Editing a nanobody against a Paracoccus phage tail terminator-like protein

The starting design is a nanobody that sits across a helix and the neighbouring loop of its target, a phage tail terminator-like protein from Paracoccus. All structures and binding effects here come from computation, not experiment.

Target sequence: MKPSDIQSAIGRRLAMMPVALPIITPNDTASPFPAPPYLILQPRSRADIDPTMAGSAGYSEGSTIVTVVVALNTRTIAADDLAAEVKARFPKAAHLDGVTVRGSSVLSGYPDTVSWRVPVVIDWIA

Starting nanobody: DVQLVESGGGLVQPGGSLRLSCAASESISNFAFMAWYRQGPGEQRELVAVIDIGGGEDYADSVKGRFTISRDNAKNMVYLLMSNLRPEDTAVYYCNRNNYPPWGQGTQVTVSS

Predicted complex (target, then binder):
């Protein structure tokens, strides 16, 4: 699978979330960022694994971060609920067009100057 | 701001087909996602179909196998081909980048005998 295919499969699954939020990718240059709440979808890591010299098909493994972004005056419960919705889209063993989810985790939220952010890490194998 | 204009809706009998069109005011070739949504009377807007920049497609379970999304980047157009229409498909249909305001006016699809 191409690297872009892996991230696109994750993004499509995310877009089908019942709570519809804008999804921003790092190279999305066609318009300004939306007002919160929104999601940022970013690749985090990738490793290509070649398990044998005998010609067995290799595989890739890695992680992707989905960051929930809300306004600073938003109650933290609402941000945590959105992060839980993101995690619920990526349960262990979920299969996404050749990508398999190994697991997903909600990390501690943190502020920046204008937003509160809650990262969700999605571990995958393809 | 990207302006999006939906068209192609109308009145159709159950089992019929319609093709919806979405015209964008600027290039869509760099948009990661384009999607169709629908909103029935008294209902929340729901995602129906999504197409990514590489041509990958996904559909809501309620329309899978009956609807087909496509994009034509050269014409800045997104399409929704709807087949075997059912009364529960009655709604105003909107295209959108991926829940980015503003929304267009939508196009009404009514499935009734």
């Amino acid at each position: 699978m191409k690297p872009s295919d892996i991230q696109s499969a994750i993004g499509r699954r995310l877009a089908m979330m019942p709570v519809a939020l804008p999804i921003i990718t790092p190279n999305d240059t066609a318009s300004p960022f939306p007002a919160p709440p929104y999601l940022i979808l970013q690749p985090r890591s990738r490793a290509d694994i070649d398990p044998t010299m005998a010609g067995s098909a290799g595989y890739s493994e890695g992680s992707t971060i989905v960051t929930v972004v809300v306004a600073l005056n938003t109650r933290t419960i609402a941000a945590d609920d959105l992060a839980a919705e993101v995690k619920a889209r990526f349960p262990k063993a979920a299969h996404l067009d050749g990508v398999t989810v190994r697991g997903s985790s909600v990390l501690s939220g943190y502020p920046d100057t204008v937003s509160w952010r809650v990262p969700v890490v999605i571990d995958w194998i393809a | 701001d990207v302006q999006l204009v939906e068209s192609g809706g109308g009145l159709v009998q159950p089992g019929g087909s319609l093709r919806l069109s979405c015209a964008a005011s600027e290039s869509i070739s760099n948009f990661a996602f384009m999607a169709w949504y629908r909103q029935g009377p008294g209902e929340q807007r729901e995602l129906v179909a999504v197409i990514d920049i590489g041509g990958g497609e996904d559909y809501a379970d309620s329309v899978k196998g009956r609807f087909t999304i496509s994009r034509d980047n050269a014409k800045n157009m997104v399409y929704l081909l709807m087949s075997n229409l059912r009364p529960e498909d009655t709604a105003v249909y909107y295209c959108n980048r991926n829940n980015y305001p503003p929304w267009g006016q939508g196009t009404q699809v009514t499935v009734s005998s």

Residues are numbered sequentially along each chain, not by an antibody scheme. On the helix, binder F33 in CDR1 rests against target G11 and R12, while framework residue L47 meets target A15 and M16. Binder D52 and D58 in CDR2 both form salt bridges with target R12. CDR3 follows the loop: binder R97 pairs with target D28, binder N98 and N99 hydrogen-bond to the backbone of target I23 and A20 respectively, and binder Y100 lies against target I24 and P34. Each variant is made by editing the reference, the best nanobody so far, and is compared with it.

1. Q: What happens with G to K at position 56, in CDR2? A: Predicted affinity is about the same. The glycine only grazes target R12, whereas the lysine lies along it and forms a salt bridge with target D97. The new charge pair may only repay the cost of ordering and desolvating a flexible side chain. The starting design remains the reference.

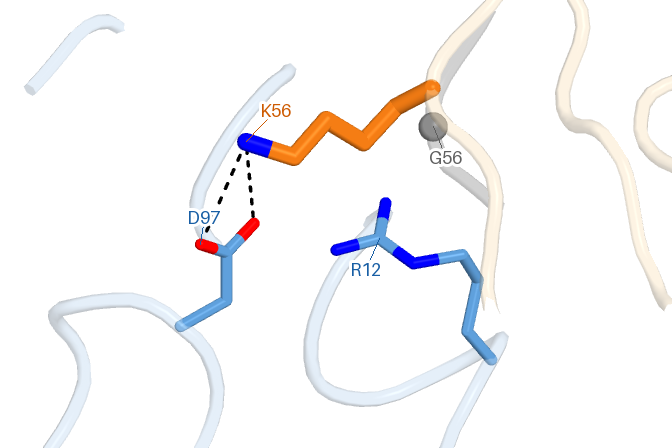
G to K at position 56 is shown with target R12 and D97, with the old side chain gray, the new one orange and target residues blue. In every panel, a dashed line is a polar contact in that particular model; the discussion ignores those that don't recur across predictions.

2. Q: How does the binder fare with F to L at position 31 and D to P at position 52? A: It is expected to be a much weaker binder. Binder F31 has no lasting target contact, but D52 sits against target S8 and pairs with R12. The variant cannot be placed reliably on the target. Losing that charge and constraining the backbone with proline is a plausible cause, though the edits are not separated. Neither is kept.

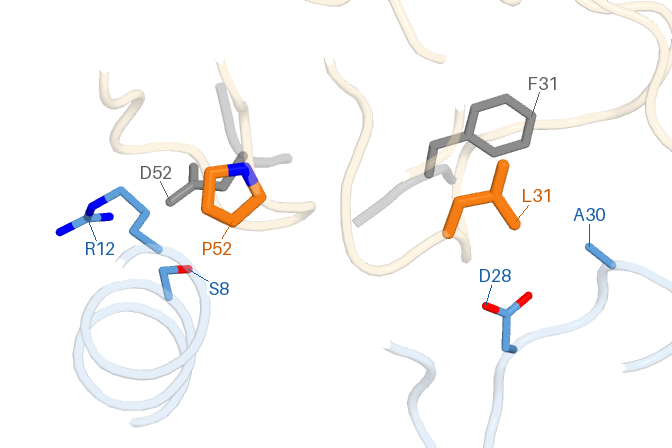
D to P at position 52 and F to L at position 31 appear with target S8, R12, D28 and A30.

3. Q: What about E to Y at position 26, in CDR1? A: Predicted binding is essentially unchanged. Neither side chain holds a steady contact with the target, so exchanging a charge for an aromatic ring probably matters little here. The reference stays.

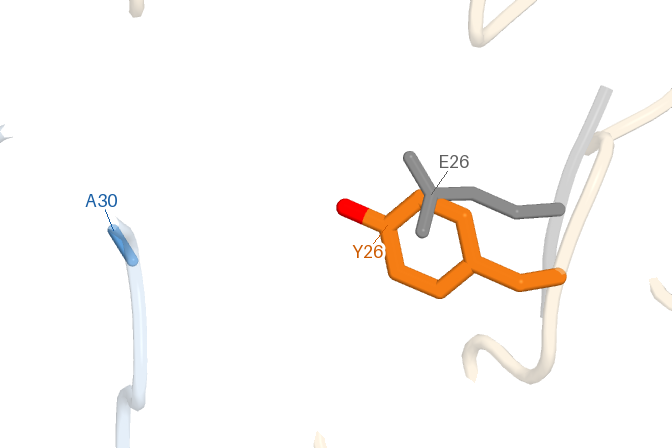
E to Y at position 26 is drawn with target A30.

4. Q: What does D to W at position 52 do? A: It is predicted to impair binding severely, and is dropped. Tryptophan cannot reproduce the aspartate's salt bridge with target R12, and it needs much more room beside target S8. Either could matter, but there is no trustworthy bound structure to inspect.

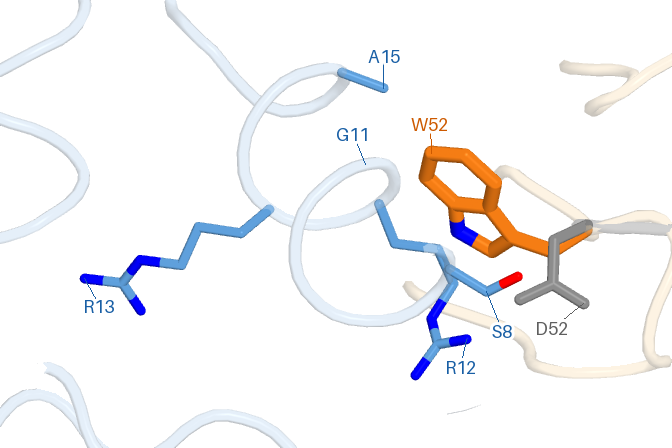
D to W at position 52 is overlaid on the reference pose near target S8, G11, R12, R13 and A15.

5. Q: What follows from E to T at position 57 with Y to I at position 100? A: Predicted affinity is higher. Binder position 57 only brushes target R12, before and after. Binder I100 keeps the tyrosine's contact with target I24 but not P34, and binder N99 stops resting on target A20. These contacts do not explain the gain, and neither edit can be credited alone. Both enter the reference.

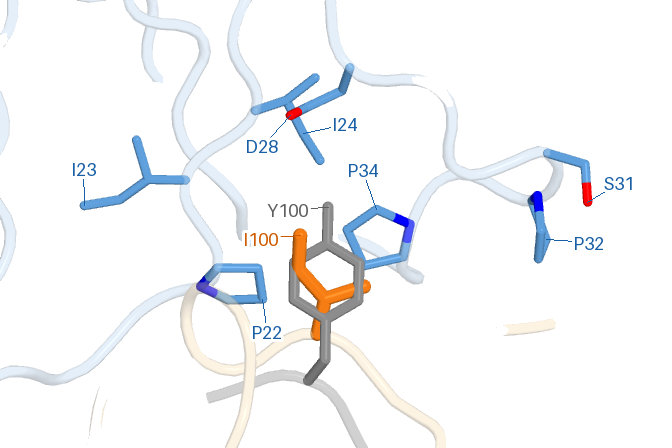
Y to I at position 100 is shown among target residues including P22, I24 and P34.

6. Q: How does F to Y at position 33 affect binding? A: It is expected to hurt. Both rings lie against target S8, G11 and R12, and the tyrosine adds hydrogen bonds to the backbone of target Q7, S8 and G11. A hydroxyl entering an interface must give up its bonds to water, and here that may cost more than it returns. The reference keeps F33.

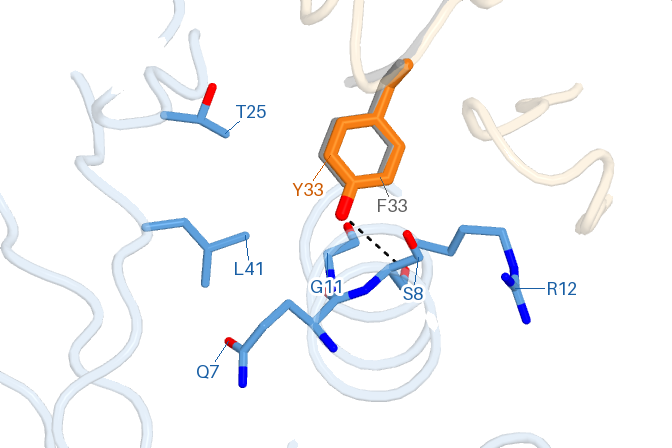
F to Y at position 33 appears with target Q7, S8, G11, R12, T25 and L41.

7. Q: What comes of G to L at position 56? A: Predicted affinity is far lower, and the edit is discarded. The glycine lightly touches target R12, while the leucine variant has no dependable placement. Size alone is an unlikely reason, since lysine is tolerated here in the starting design. A branched, nonpolar side chain may be less suited to the charged surface around target R12 and D97.

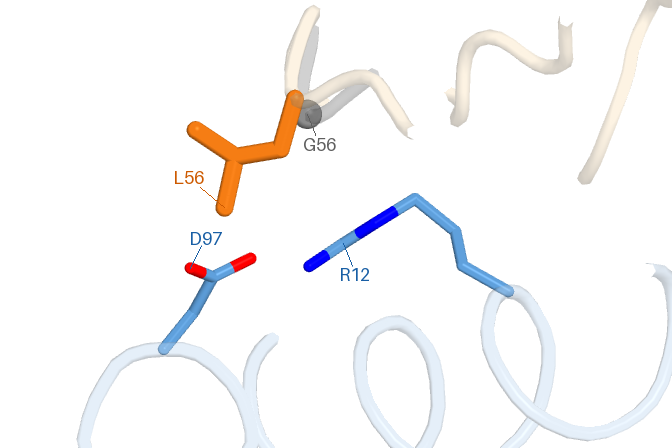
G to L at position 56 is drawn beside target R12 and D97.

8. Q: What if we combine I to S at position 53, Y to H at position 59 and I to L at position 100? A: Together they are predicted to improve binding. Where binder I53 hardly reaches target S8, the serine hydrogen-bonds to target D5 and S8, and its backbone also bonds to S8. Binder position 59 still only skims target M16. Binder L100 meets target P22 and P34 in place of I24. A small polar residue seems to suit the polar start of the helix, and leucine the prolines, but their shares are unknown. All three edits carry forward.

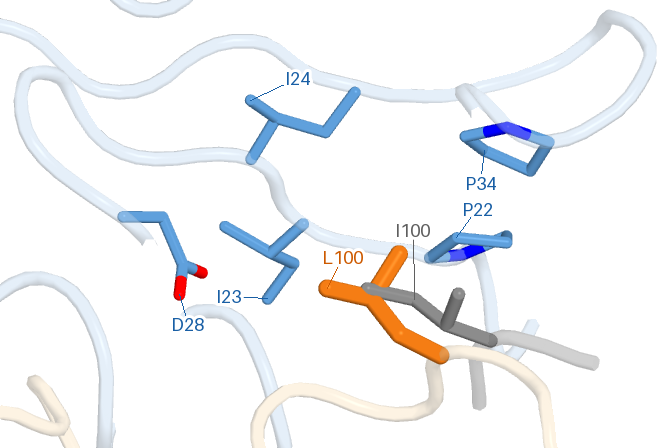
I to L at position 100 is shown with target P22, I23, I24, D28 and P34.

9. Q: On this reference, what does F to Y at position 33 do? A: It is expected to enhance affinity, and it is kept. The phenylalanine rests only on target G11, while the tyrosine also reaches target A15 and I23. Binder D52 gains contact with target A9, and binder L100 with target I24 and A30. The same edit is predicted to hurt in variant 6, so the intervening edits may have shifted the ring to where the hydroxyl fits. An edit's value depends on its background.

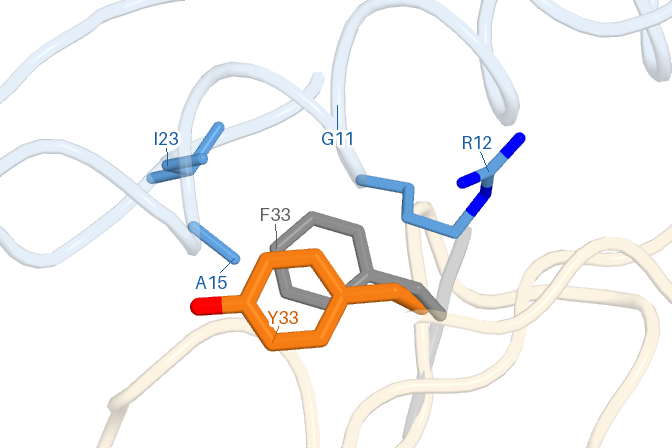
F to Y at position 33 is seen with target G11, R12, A15 and I23.

10. Q: What is the effect of D to S at position 52? A: It is expected to reduce affinity sharply. The aspartate nestles against target S8, A9 and R12. Serine still touches R12, but offers a hydrogen bond in place of the salt bridge. Binder A32 and S53 lose their backbone bonds to target S8, and S53 its bond to target D5. New contacts elsewhere, with target A15, T25 and A30, apparently cannot make up for this looser hold on the helix. The reference keeps D52.

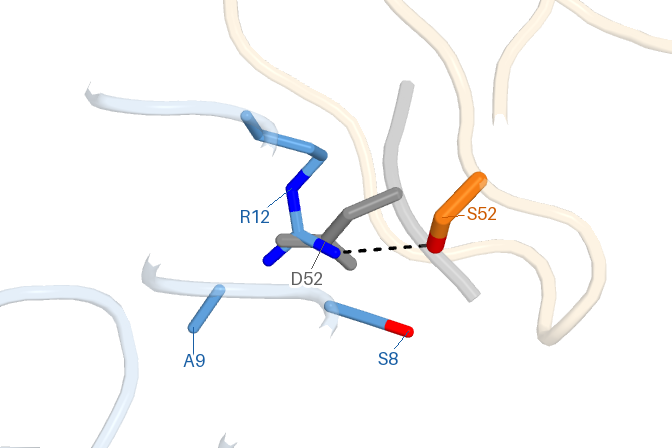
D to S at position 52 appears beside target S8, A9 and R12.

11. Q: What happens with R to H at position 97, N to T at position 98 and P to G at position 102? A: The variant is expected to be a far weaker binder, and is set aside. In the reference, binder R97 forms a salt bridge with target D28, binder N98 hydrogen-bonds to target D28 and the I23 backbone, and binder P102 grazes target S31. No convincing complex emerges after the edits. Shorter, mostly neutral histidine, branched threonine and flexible glycine could each unsettle CDR3.

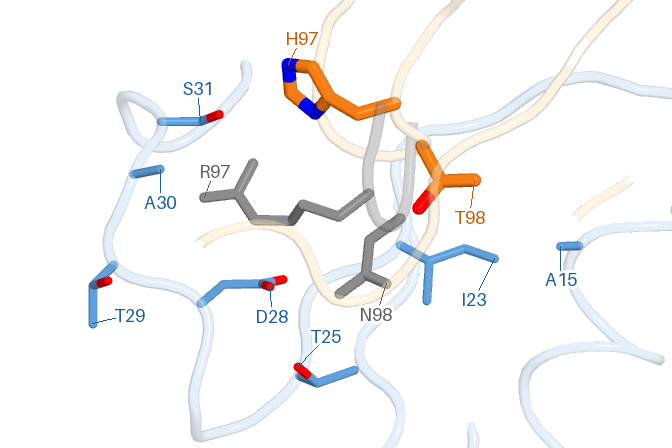
N to T at position 98 and R to H at position 97 are shown with target residues including I23, D28 and S31.

12. Q: And A to Y at position 32, D to N at position 52 and N to S at position 98? A: This set is predicted to impair binding greatly, and none of it is kept. Binder A32, whose backbone bonds to target S8, becomes bulky. Binder position 52 loses its charge opposite target R12, and position 98 loses the amide that bonds to target I23 and D28. The bound arrangement is uncertain, and no single edit can be blamed.

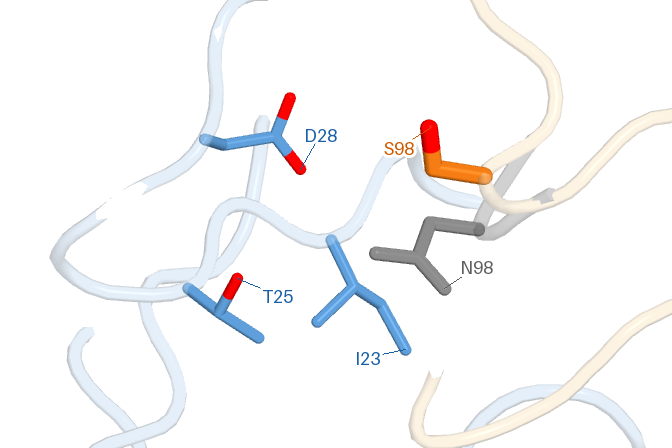
N to S at position 98 is overlaid on the reference pose with target I23, T25 and D28.

13. Q: How does V to L at position 50 turn out? A: Predicted affinity is much lower. Valine touches target R12 and M16, but leucine retains only R12. Binder D52 also loses its close fit against target A9 and R12, and binder A32 its backbone bond to target S8. The longer side chain may wedge the surfaces apart, so the valine stays.

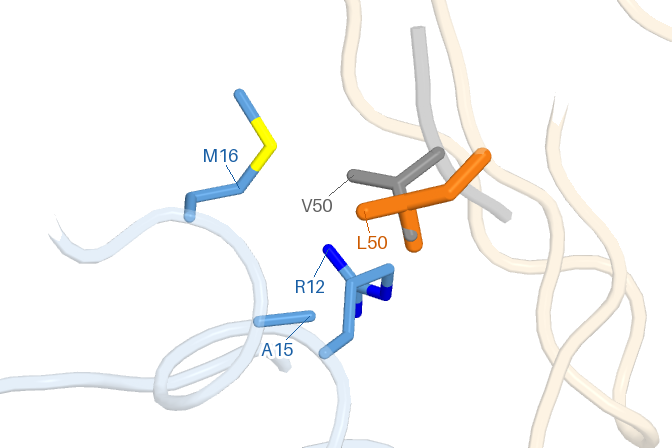
V to L at position 50 is drawn with target R12, A15 and M16.

14. Q: What results from D to Y at position 52, G to A at position 56 and L to E at position 100? A: The combination is expected to hurt badly, leaving the reference as it is. It removes a salt bridge to target R12, alters a glycine whose backbone bonds to that arginine, and puts a charge where leucine covers nonpolar target P22, I24, A30 and P34. Any of these could contribute, and the new contacts cannot be assigned with confidence.

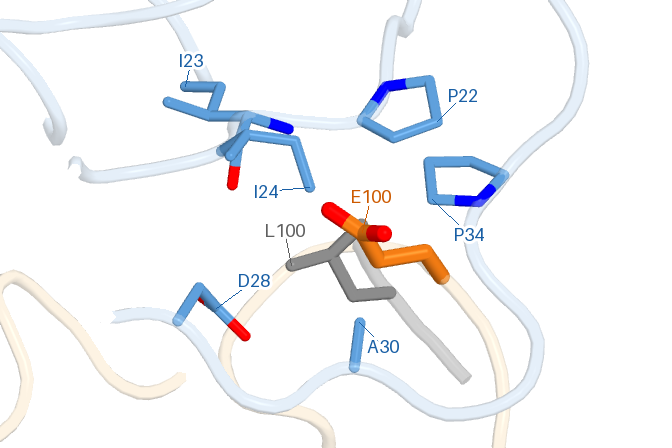
L to E at position 100 is overlaid on the reference pose among target residues including P22, I24, A30 and P34.

15. Q: What does D to E at position 52 bring? A: It is expected to reduce affinity greatly, and is not adopted. Glutamate keeps the charge and adds only a methylene, yet the variant has no reliable binding orientation. This suggests that the aspartate's short reach matters too, letting it pair with target R12 while tucked against target S8 and A9.

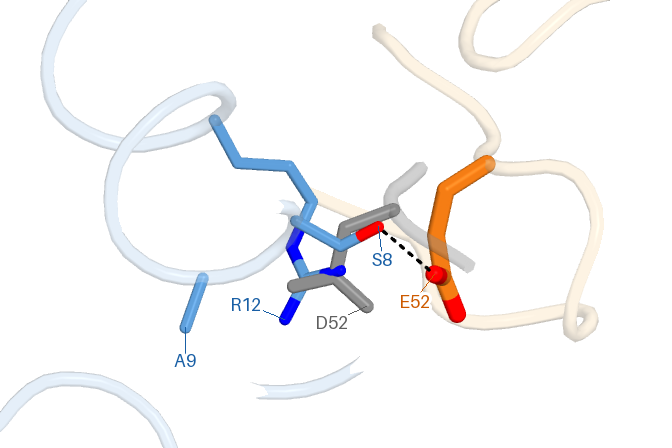
D to E at position 52 is shown with target S8, A9 and R12.

16. Q: How does the binder respond to A to L at position 32? A: It is expected to be a stronger binder. Leucine keeps the alanine's backbone bond to target S8 and adds side-chain contact with target Q7, S8, G11, I23, T25 and L41. Binder V50 gains target A15, while binder P101 loses target S31. The likely benefit is that leucine fills a partly nonpolar hollow between helix, loop and strand. This variant becomes the reference.

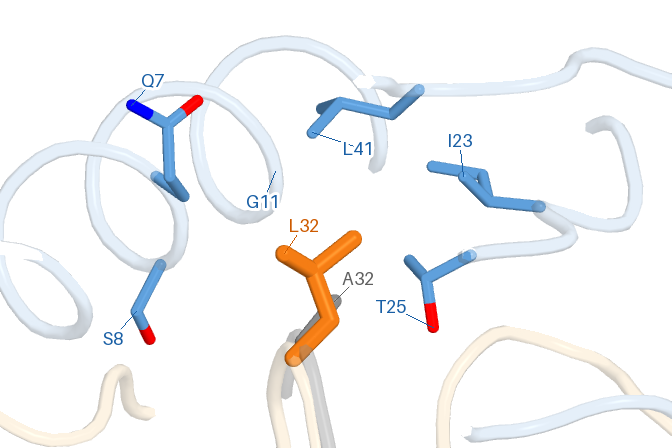
A to L at position 32 appears with target Q7, S8, G11, I23, T25 and L41.

17. Q: What about Y to G at position 33? A: Predicted affinity is far lower, so the tyrosine stays. Its ring covers target G11 and A15, whereas glycine scarcely reaches target S8. Binder L32 also loses target G11 and I23, and binder V50 loses target A15. The ring probably both fills the space above the target's glycine and supports its own neighbours.

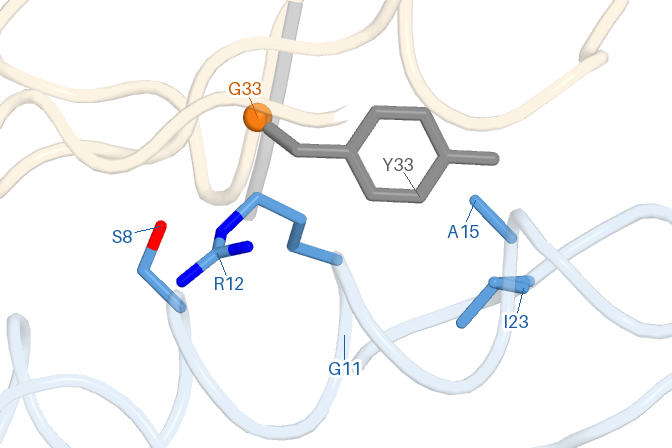
Y to G at position 33 is drawn with target S8, G11, R12, A15 and I23.

The best design overall is variant 16, with a confidently modelled interface and a predicted affinity far higher than the start's. Its new residues are L32, Y33, S53, T57, H59 and L100.

Final nanobody: DVQLVESGGGLVQPGGSLRLSCAASESISNFLYMAWYRQGPGEQRELVAVIDSGGGTDHADSVKGRFTISRDNAKNMVYLLMSNLRPEDTAVYYCNRNNLPPWGQGTQVTVSS

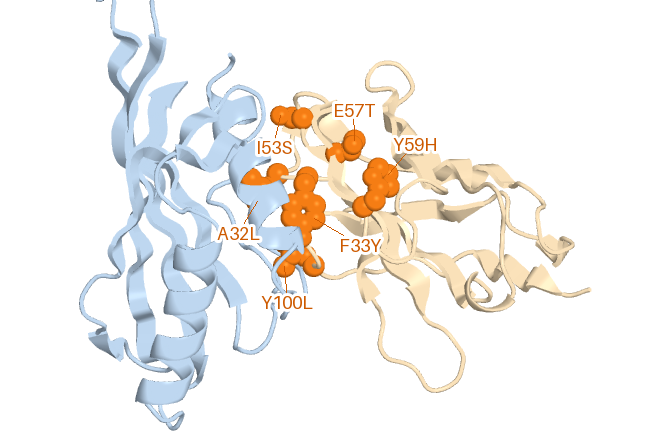
The whole final complex shows the target in pale blue and the binder in pale orange, with side chains that differ from the start as orange spheres.

What does this target want from a binder? On the helix, the predictions favor aspartates at binder positions 52 and 58 paired with target R12, which also bonds to the backbone of binder G56 and T57. They favor a compact valine at position 50, a leucine at 32 reaching toward target I23 and L41, and an aromatic ring at 33 over target G11. Tyrosine is preferred there only once binder S53, H59 and L100 are present. The best model also uses the small polar S53 against target D5 and S8. Along the loop, it has binder R97 opposite target D28, binder N98 bonded to the backbone of target I23, and nonpolar binder L100 among target P22, I24 and P34, though these positions are only edited in combination.

The predictions argue against replacing binder D52, even with glutamate, against leucine at positions 50 or 56, and against removing the ring at 33. They favor side chains that fit the available space while preserving their neighbours' contacts, and they do not always reward an extra salt bridge or hydrogen bond.